# Swapping side chains on a minibinder for ribosomal protein S7

The starting design is a helical minibinder of 70 residues that lies along the C-terminal helix of its target, 30S ribosomal protein S7 from Cytomitobacter. All structures and effects here come from computer prediction, and real binding may differ.

Target sequence: MGRRKSKLSKSDSNVLFDRDILGSFVRRVMKDGKKQIAENIVNESFRIASEELNNDVQKIAKEVINKVKPIVEVKSRRVGGSTYPVPVEVRPKRAYMLALKWTIDAANNKKGMCMIKKFSSELINIISGGKSDAMTKRENVHKMAEANKAFEHFGSK

Starting binder: GLEERFKKWSYKQIMEFMKYLLRKFDPKFEFAREMIRAALKVAKEKAKEEGPSDEEAEIIAEAEKFLAAQ

Modelled complex:
Amino acid sequence: MGRRKSKLSKSDSNVLFDRDILGSFVRRVMKDGKKQIAENIVNESFRIASEELNNDVQKIAKEVINKVKPIVEVKSRRVGGSTYPVPVEVRPKRAYMLALKWTIDAANNKKGMCMIKKFSSELINIISGGKSDAMTKRENVHKMAEANKAFEHFGSK
Amino acid sequence: GLEERFKKWSYKQIMEFMKYLLRKFDPKFEFAREMIRAALKVAKEKAKEEGPSDEEAEIIAEAEKFLAAQ
Repeated sequence: MGRRKSKLSKSDSNVLFDRDILGSFVRRVMKDGKKQIAENIVNESFRIASEELNNDVQKIAKEVINKVKPIVEVKSRRVGGSTYPVPVEVRPKRAYMLALKWTIDAANNKKGMCMIKKFSSELINIISGGKSDAMTKRENVHKMAEANKAFEHFGSK
Repeated sequence: GLEERFKKWSYKQIMEFMKYLLRKFDPKFEFAREMIRAALKVAKEKAKEEGPSDEEAEIIAEAEKFLAAQ
């Protein structure tokens, strides 16, 4: 019974459909082993977002990950003692981790409210297209990759 | 860094790249500023004996204006 998923391991492209996204947020929000506090923050934040957006918590969670995850990023590569930024496609597992990280970082950077309000506000802004530091981070990462792709293109001519 | 990479480019490649950056990016995007600053410095080091063409001179002027923006 416990081996079924390992035998039927899906490609990384299926990671969102098989993951406990709220659990992933809890584990990343959790400090000093205080799981109950992190669970309350995540569960209440998604409940508030669900009410405001009039949508299912699981659908909101999937959409947040899909919207925030990057497609490309810049990776440092060393050639002959020099370091060059090189645009690379982001692998699914890393993209998932970055989406979690950037969403939590964006919430933590908000001021003047409790973490439940910070996190729910960020979730709502991501979905609704409001001001979102997570979406801004994604955009900036993509701009860096675009500039470096052009740098390689013009340099190869 | 960036300057060493541009030193391997032709004058034409540097000019076309600066033209691209000037059209694609806002002066507030710090990475684009870094690239244009380095490219412009190397372009001046590679300057042609006969001087820049009219188009090249416009690109240089636009790059200087881009960098002067705060």

The interface is largely aromatic. Binder residues R5, F6, W9, F17 and M35 surround target F151, while W9, E16, F17 and Y20 meet target F154. Binder Q13 hydrogen-bonds to the backbone at the target's tip. Further back along the target helix, binder F25, F29 and F31 cover the stretch from K143 to N148.

Each step makes several swaps in the parent sequence, meaning the best design so far. Swapped positions always belong to the binder.

## Step 1

R5->V/E16->V/F17->L is predicted to reduce affinity sharply, and the variant has no dependable pose. In the parent, R5 reaches target Y84 and F151, E16 lies against F154, and F17 touches A150 and both phenylalanines. All the replacements are smaller, so they may leave these target rings poorly covered.

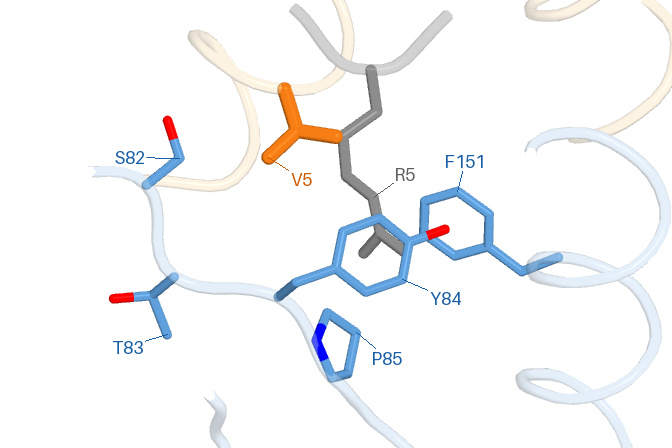
R5->V near target Y84 and F151, with the old side chain gray, the new one orange and target residues blue. Each close-up shows one of several predicted models, with close polar atoms joined by dashes; the description keeps to bonds found in a majority of the models.

## Step 2

With R5->D/F6->T/E16->A/F31->L, binding is expected to fall far below that of the parent sequence. No convincing complex forms in the model. Aspartate and threonine put short, polar groups where R5 and F6 cover target F151, a plausible cost, though trimming E16 and F31 could also contribute.

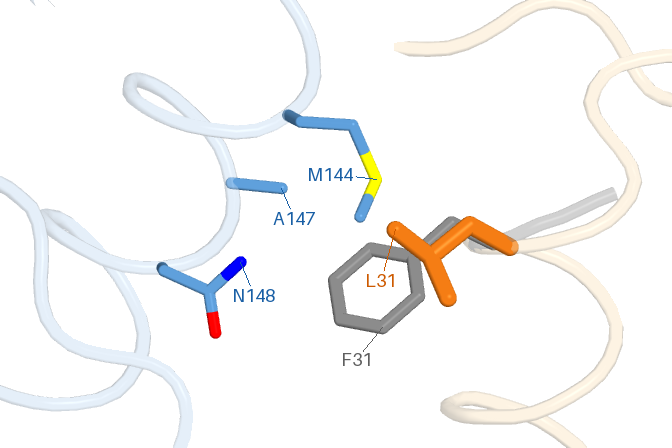
F31->L, laid onto the earlier design's pose, beside target M144, A147 and N148.

## Step 3

The thing to know about Q13->L/E16->D/F31->H is that it greatly weakens the predicted interaction. The parent's Q13 hydrogen-bonds to the backbone of target F154, G155 and K157, which a leucine side chain cannot do. Histidine also brings polarity next to target M144 and A147. With the variant's placement uncertain, these remain possible causes only.

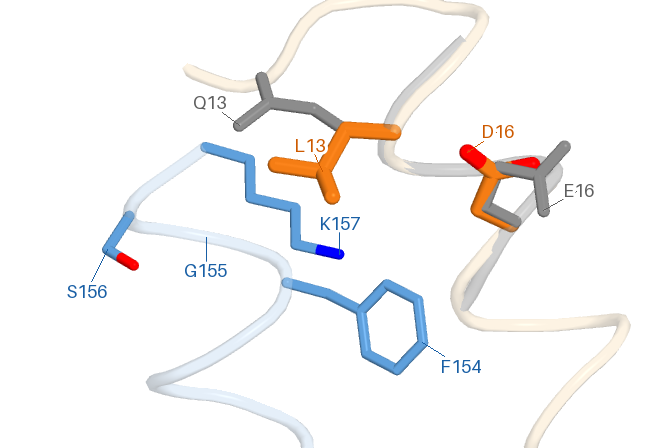
Q13->L/E16->D, overlaid on the earlier pose, near target F154, G155 and K157.

## Step 4

Once R5->E/Q13->E/E16->R/F25->D is introduced, the design is modelled as a much weaker binder, without a settled position. Glutamate resembles Q13 in shape but lacks its amide hydrogen-bond donor. Aspartate replaces the F25 ring with a negative charge near target E146, which may repel it, and positions 5 and 16 reverse charge too.

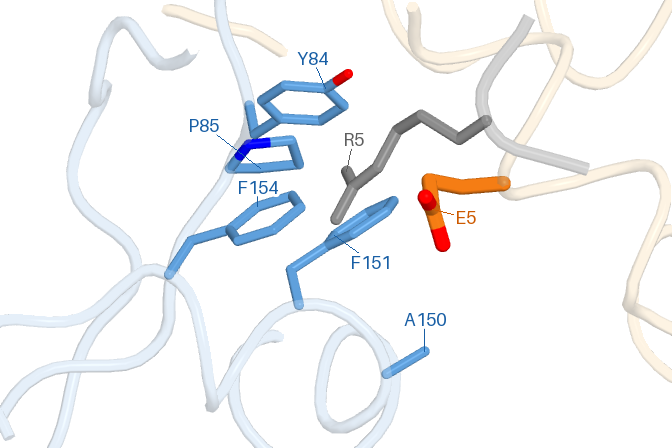
R5->E with target Y84, P85 and F151.

## Step 5

Engineered into the parent sequence, R5->V/F6->I/F31->A loosens predicted binding severely, leaving the docking unresolved. Valine and isoleucine are hydrophobic, but they lack the reach of R5 and the flat face of F6 against target F151. Alanine meanwhile removes most of the side chain covering target M144, A147 and N148.

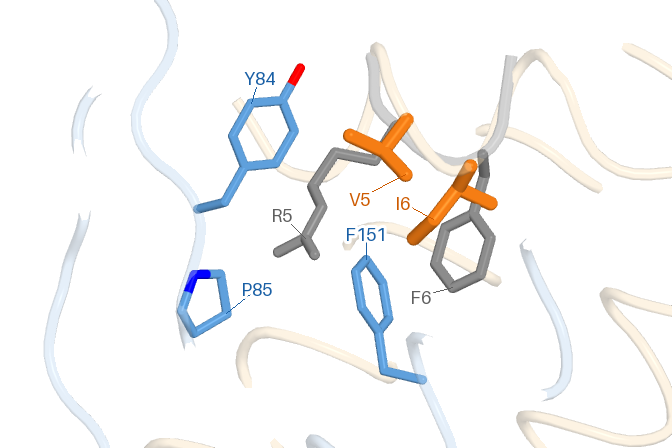
R5->V/F6->I beside target Y84 and F151.

## Step 6

R5->I/W9->M/Q13->Y strongly disfavors complex formation in the prediction, which finds no reliable arrangement. The broad W9 ring spans target F151, F154 and G155, and a slender methionine probably cannot match that coverage. Tyrosine may also be too long to reproduce Q13's backbone hydrogen bonds.

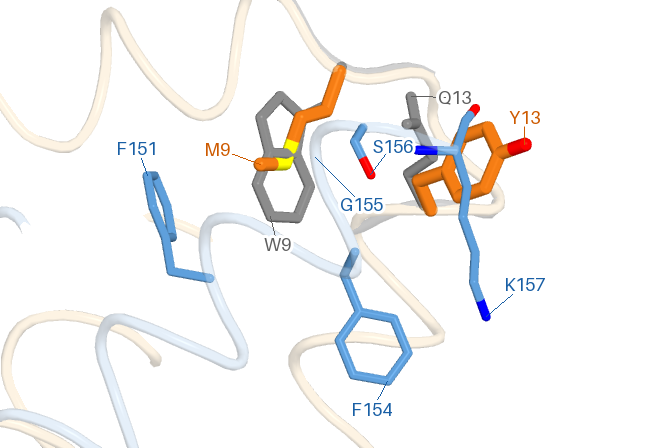
Q13->Y/W9->M, placed on the earlier pose, with target F151, F154, G155 and K157.

## Step 7

For K8->E/F17->Y/F25->Y/F29->Y, the computed verdict is a large loss of affinity. K8 only grazes target Y84, whereas the three phenylalanines line the target helix. Each gains a hydroxyl, which needs room and, if buried, a partner. That could be costly at F17, among target A150, F151 and F154, but there is no trustworthy pose to check.

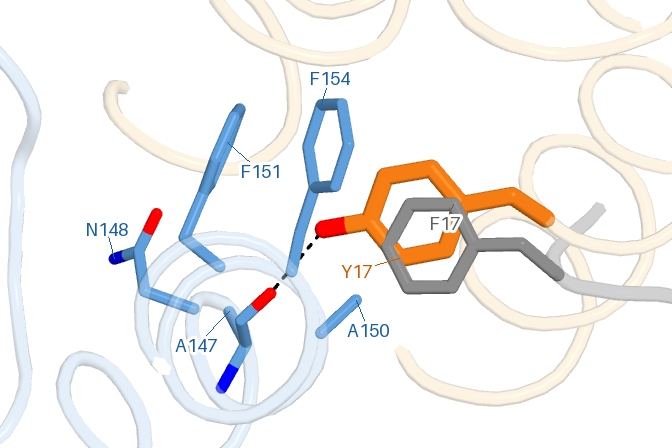
F17->Y among target A150, F151 and F154.

## Step 8

Binding is expected to drop steeply relative to the parent with R5->L/R23->K/F29->N/F31->V. R23 has no lasting target contact, but R5 meets target Y84 and F151, F29 rests on K143, and F31 covers M144, A147 and N148. Both ends of the interface change together, and the poorly defined complex does not reveal which matters.

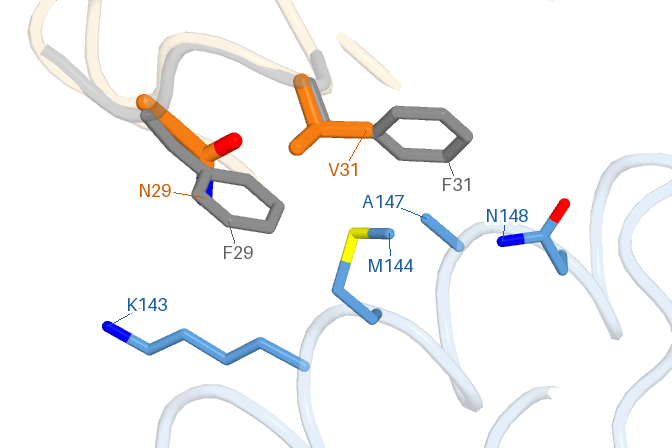
F31->V/F29->N, superimposed on the earlier pose, near target K143, M144 and A147.

## Step 9

R5->L/Q13->F/E16->K weakens the modelled interaction by a wide margin, and the binder's position becomes uncertain. Phenylalanine offers no side-chain hydrogen bond in place of those from Q13. Lysine at 16 adds positive charge beside target F154, near the end carrying K157, which might be unfavorable as well.

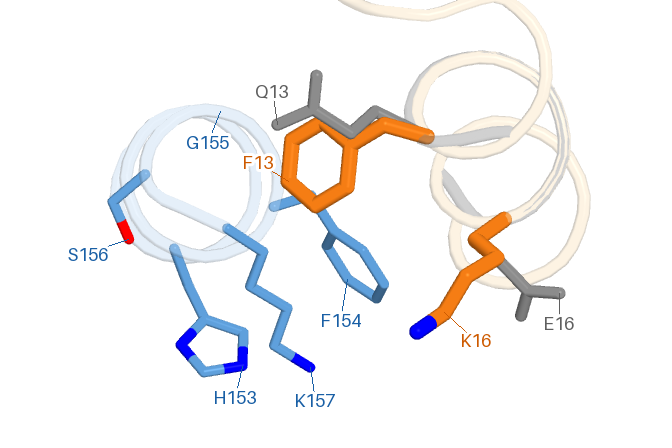
Q13->F/E16->K, shown on the earlier pose, with target H153, F154 and K157.

## Step 10

Carrying K8->A/Y20->W/F31->K/M35->H, the design becomes a far weaker binder in the calculation, with no clear binding mode. F31 and M35 both give target A147 a nonpolar neighbor, and their replacements are charged or polar. Tryptophan may also crowd the spot where Y20 meets target A150 and F154.

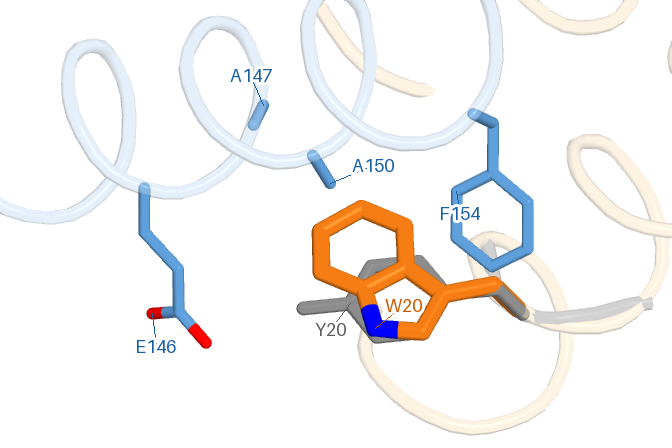
Y20->W, laid over the earlier pose, beside target E146, A150 and F154.

## Step 11

Built into the parent sequence, R5->Y/F17->L/F31->W is predicted to loosen binding drastically. Leucine takes away the central ring touching target F151 and F154, while tryptophan adds bulk against M144, A147 and N148. Aromatic groups added elsewhere apparently do not compensate, though the model cannot place the variant well enough to show why.

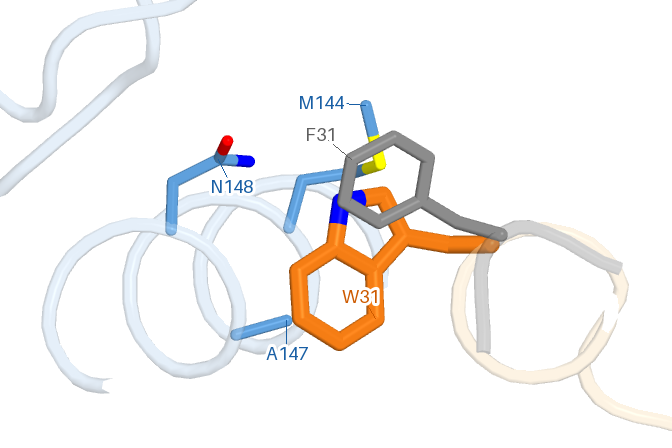
F31->W next to target M144, A147 and N148.

## Step 12

Q13->W/F17->L/K24->H/F31->N likely disfavors complex formation heavily, and no credible pose emerges. K24 only brushes target E146, so suspicion falls more on the others: a bulky ring replacing Q13's amide, a smaller residue at 17, and a polar one facing target M144 and A147.

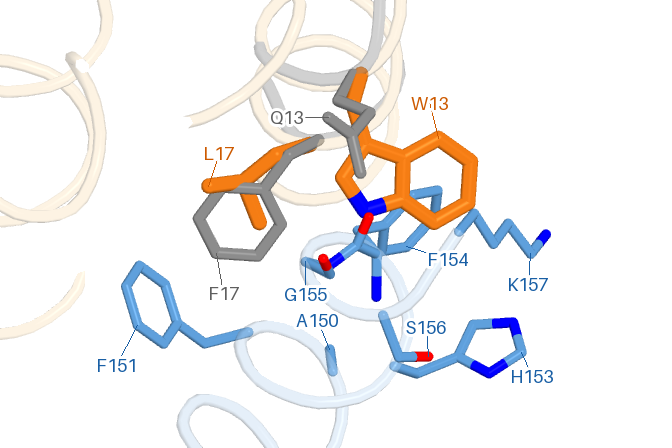
Q13->W/F17->L, mapped onto the earlier pose, with target A150, F151, F154 and K157.

## Step 13

I14->L/R33->K/M35->F is predicted to enhance affinity, and this variant becomes the parent sequence. F35 keeps methionine's contacts with target A147 and F151 and adds N148, which binder F31 gives up. Binder F25 and F31 now reach target K143, and F29 reaches N140.

A rigid ring plausibly fills the space beside F151 better than a flexible methionine. Positions 14 and 33 make no persistent target contact before or after, but they could adjust the binder's own packing, so F35 cannot take sole credit.

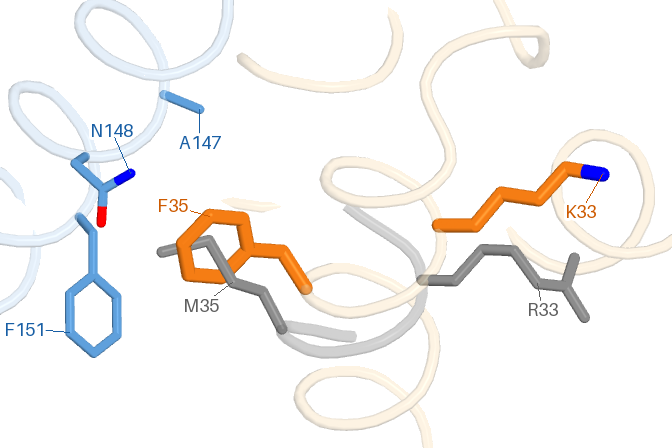
M35->F/R33->K, with target A147, N148 and F151.

## Step 14

With E30->K/F31->V/E58->K/I60->F, binding is expected to increase over the parent, and all four swaps are carried forward. V31 still touches target M144 and A147 but lets go of K143. Positions 30, 58 and 60 remain off the interface, so the contacts do not explain the gain.

The same valine belonged to the set predicted to bind far worse in step 8. Its different companions there may be responsible, or a small residue at 31 may fit better now that F35 is beside it.

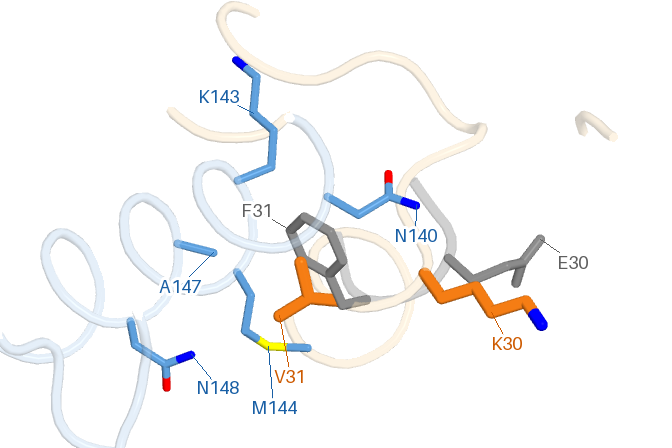
F31->V/E30->K near target K143, M144 and A147.

## Step 15

The main point about Q13->K/Y20->F/F25->G is a greatly weakened interaction in the model, with no firm pose. In the current parent, Q13 hydrogen-bonds to the target F154 backbone and Y20 to target E146. Phenylalanine lacks Y20's hydroxyl, and glycine removes the F25 ring from target K143, E146 and A147 while probably making the loop floppier.

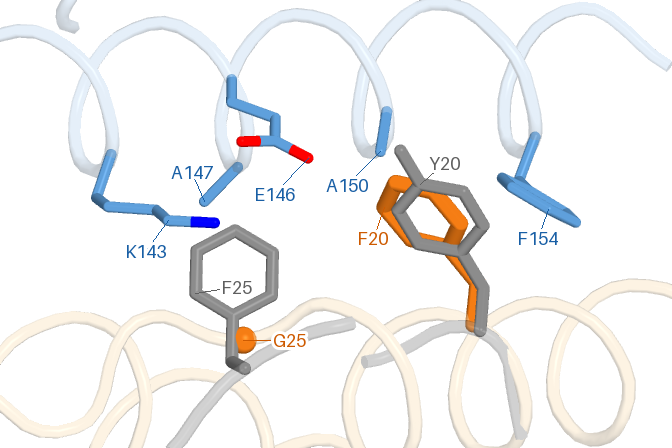
Y20->F/F25->G, set on the earlier pose, with target K143, E146, A147 and F154.

## Step 16

After F6->L/Q13->E/Y20->M/V31->M, the design is a much weaker predicted binder, and its docking is unreliable. It gives up the rings facing target F151 and F154, along with the groups that donate hydrogen bonds to the F154 backbone and E146. Any of these losses could hide what methionine does at 31.

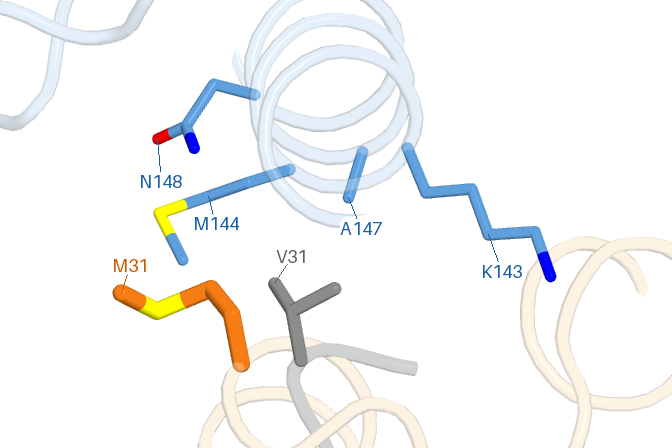
V31->M beside target M144, A147 and N148.

## Step 17

Added to the parent sequence, K7->R/F35->M/L40->K loosens computed binding, though the binder stays docked. M35 touches target A147, N148 and F151 just as F35 does, and positions 7 and 40 have no stable target contact either way. Binder Q13 gains a hydrogen bond to the target G155 backbone, but Y20 loses its bond to E146, and binder K28 loses a salt bridge with target E139.

This fits a preference for phenylalanine at 35, although lysine replacing a hydrophobic leucine might also disturb the binder's fold.

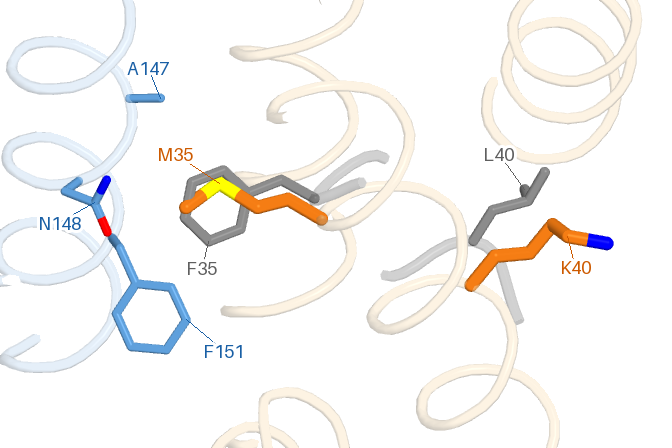
F35->M/L40->K, with target A147, N148 and F151.

## Step 18

F6->N/F17->Y/F29->I is expected to work strongly against complex formation, and the model settles on no pose. Asparagine and tyrosine both introduce polar groups around target F151, where the parent presents plain phenyl rings. Isoleucine may also fall short of target E139 and K143, which F29 touches.

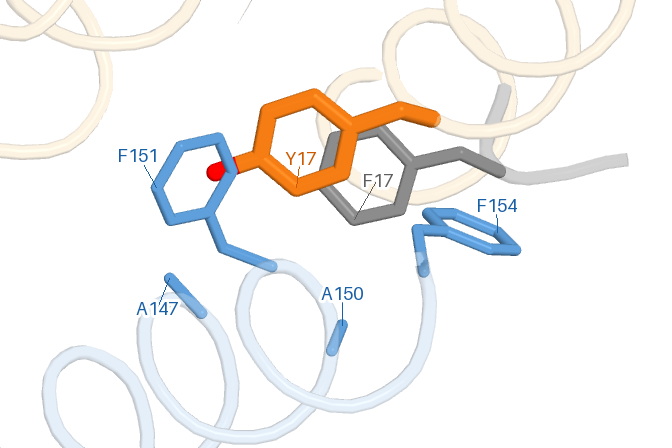
F17->Y with target A147, A150, F151 and F154.

## What this target wants

The best design is the one from step 14, carrying I14->L/E30->K/F31->V/R33->K/M35->F/E58->K/I60->F. It is predicted to bind far better than the start, with a confidently modelled interface.

Final binder: GLEERFKKWSYKQLMEFMKYLLRKFDPKFKVAKEFIRAALKVAKEKAKEEGPSDEEAKIFAEAEKFLAAQ

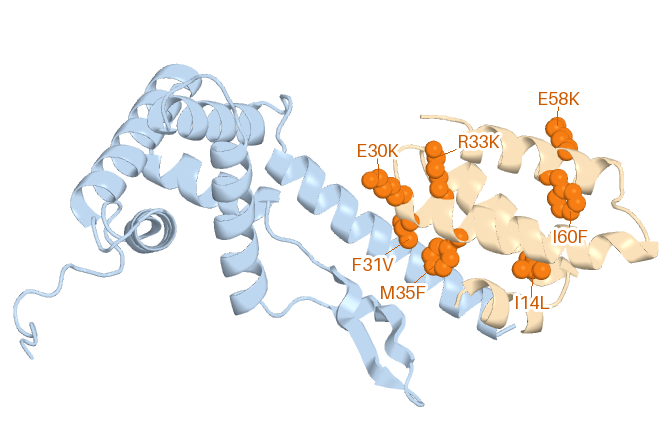
The final complex, with the target pale blue, the binder pale orange and side chains that differ from the start as orange spheres.

The predictions favor an aromatic cradle around target F151 and F154, built from binder F6, W9, F17, Y20 and F35 and edged by L2, R5 and E16. Further along, they favor the rings of F25 and F29 against target K143 and its neighbors. Position 31 suits a nonpolar side chain facing target M144 and A147, and valine is enough in the design carrying F35.

The favored polar contacts are Q13's amide to the target F154 backbone, Y20's hydroxyl to E146, the K24 backbone to K143, and K28's salt bridge with E139.

Going by the predictions, avoid shrinking the central rings or making them more polar, placing charged or polar residues at 31, and replacing R5, Q13 or E16. Every variant that did so fared far worse, but each carried other swaps, so these are warnings about combinations and no single substitution is proven responsible.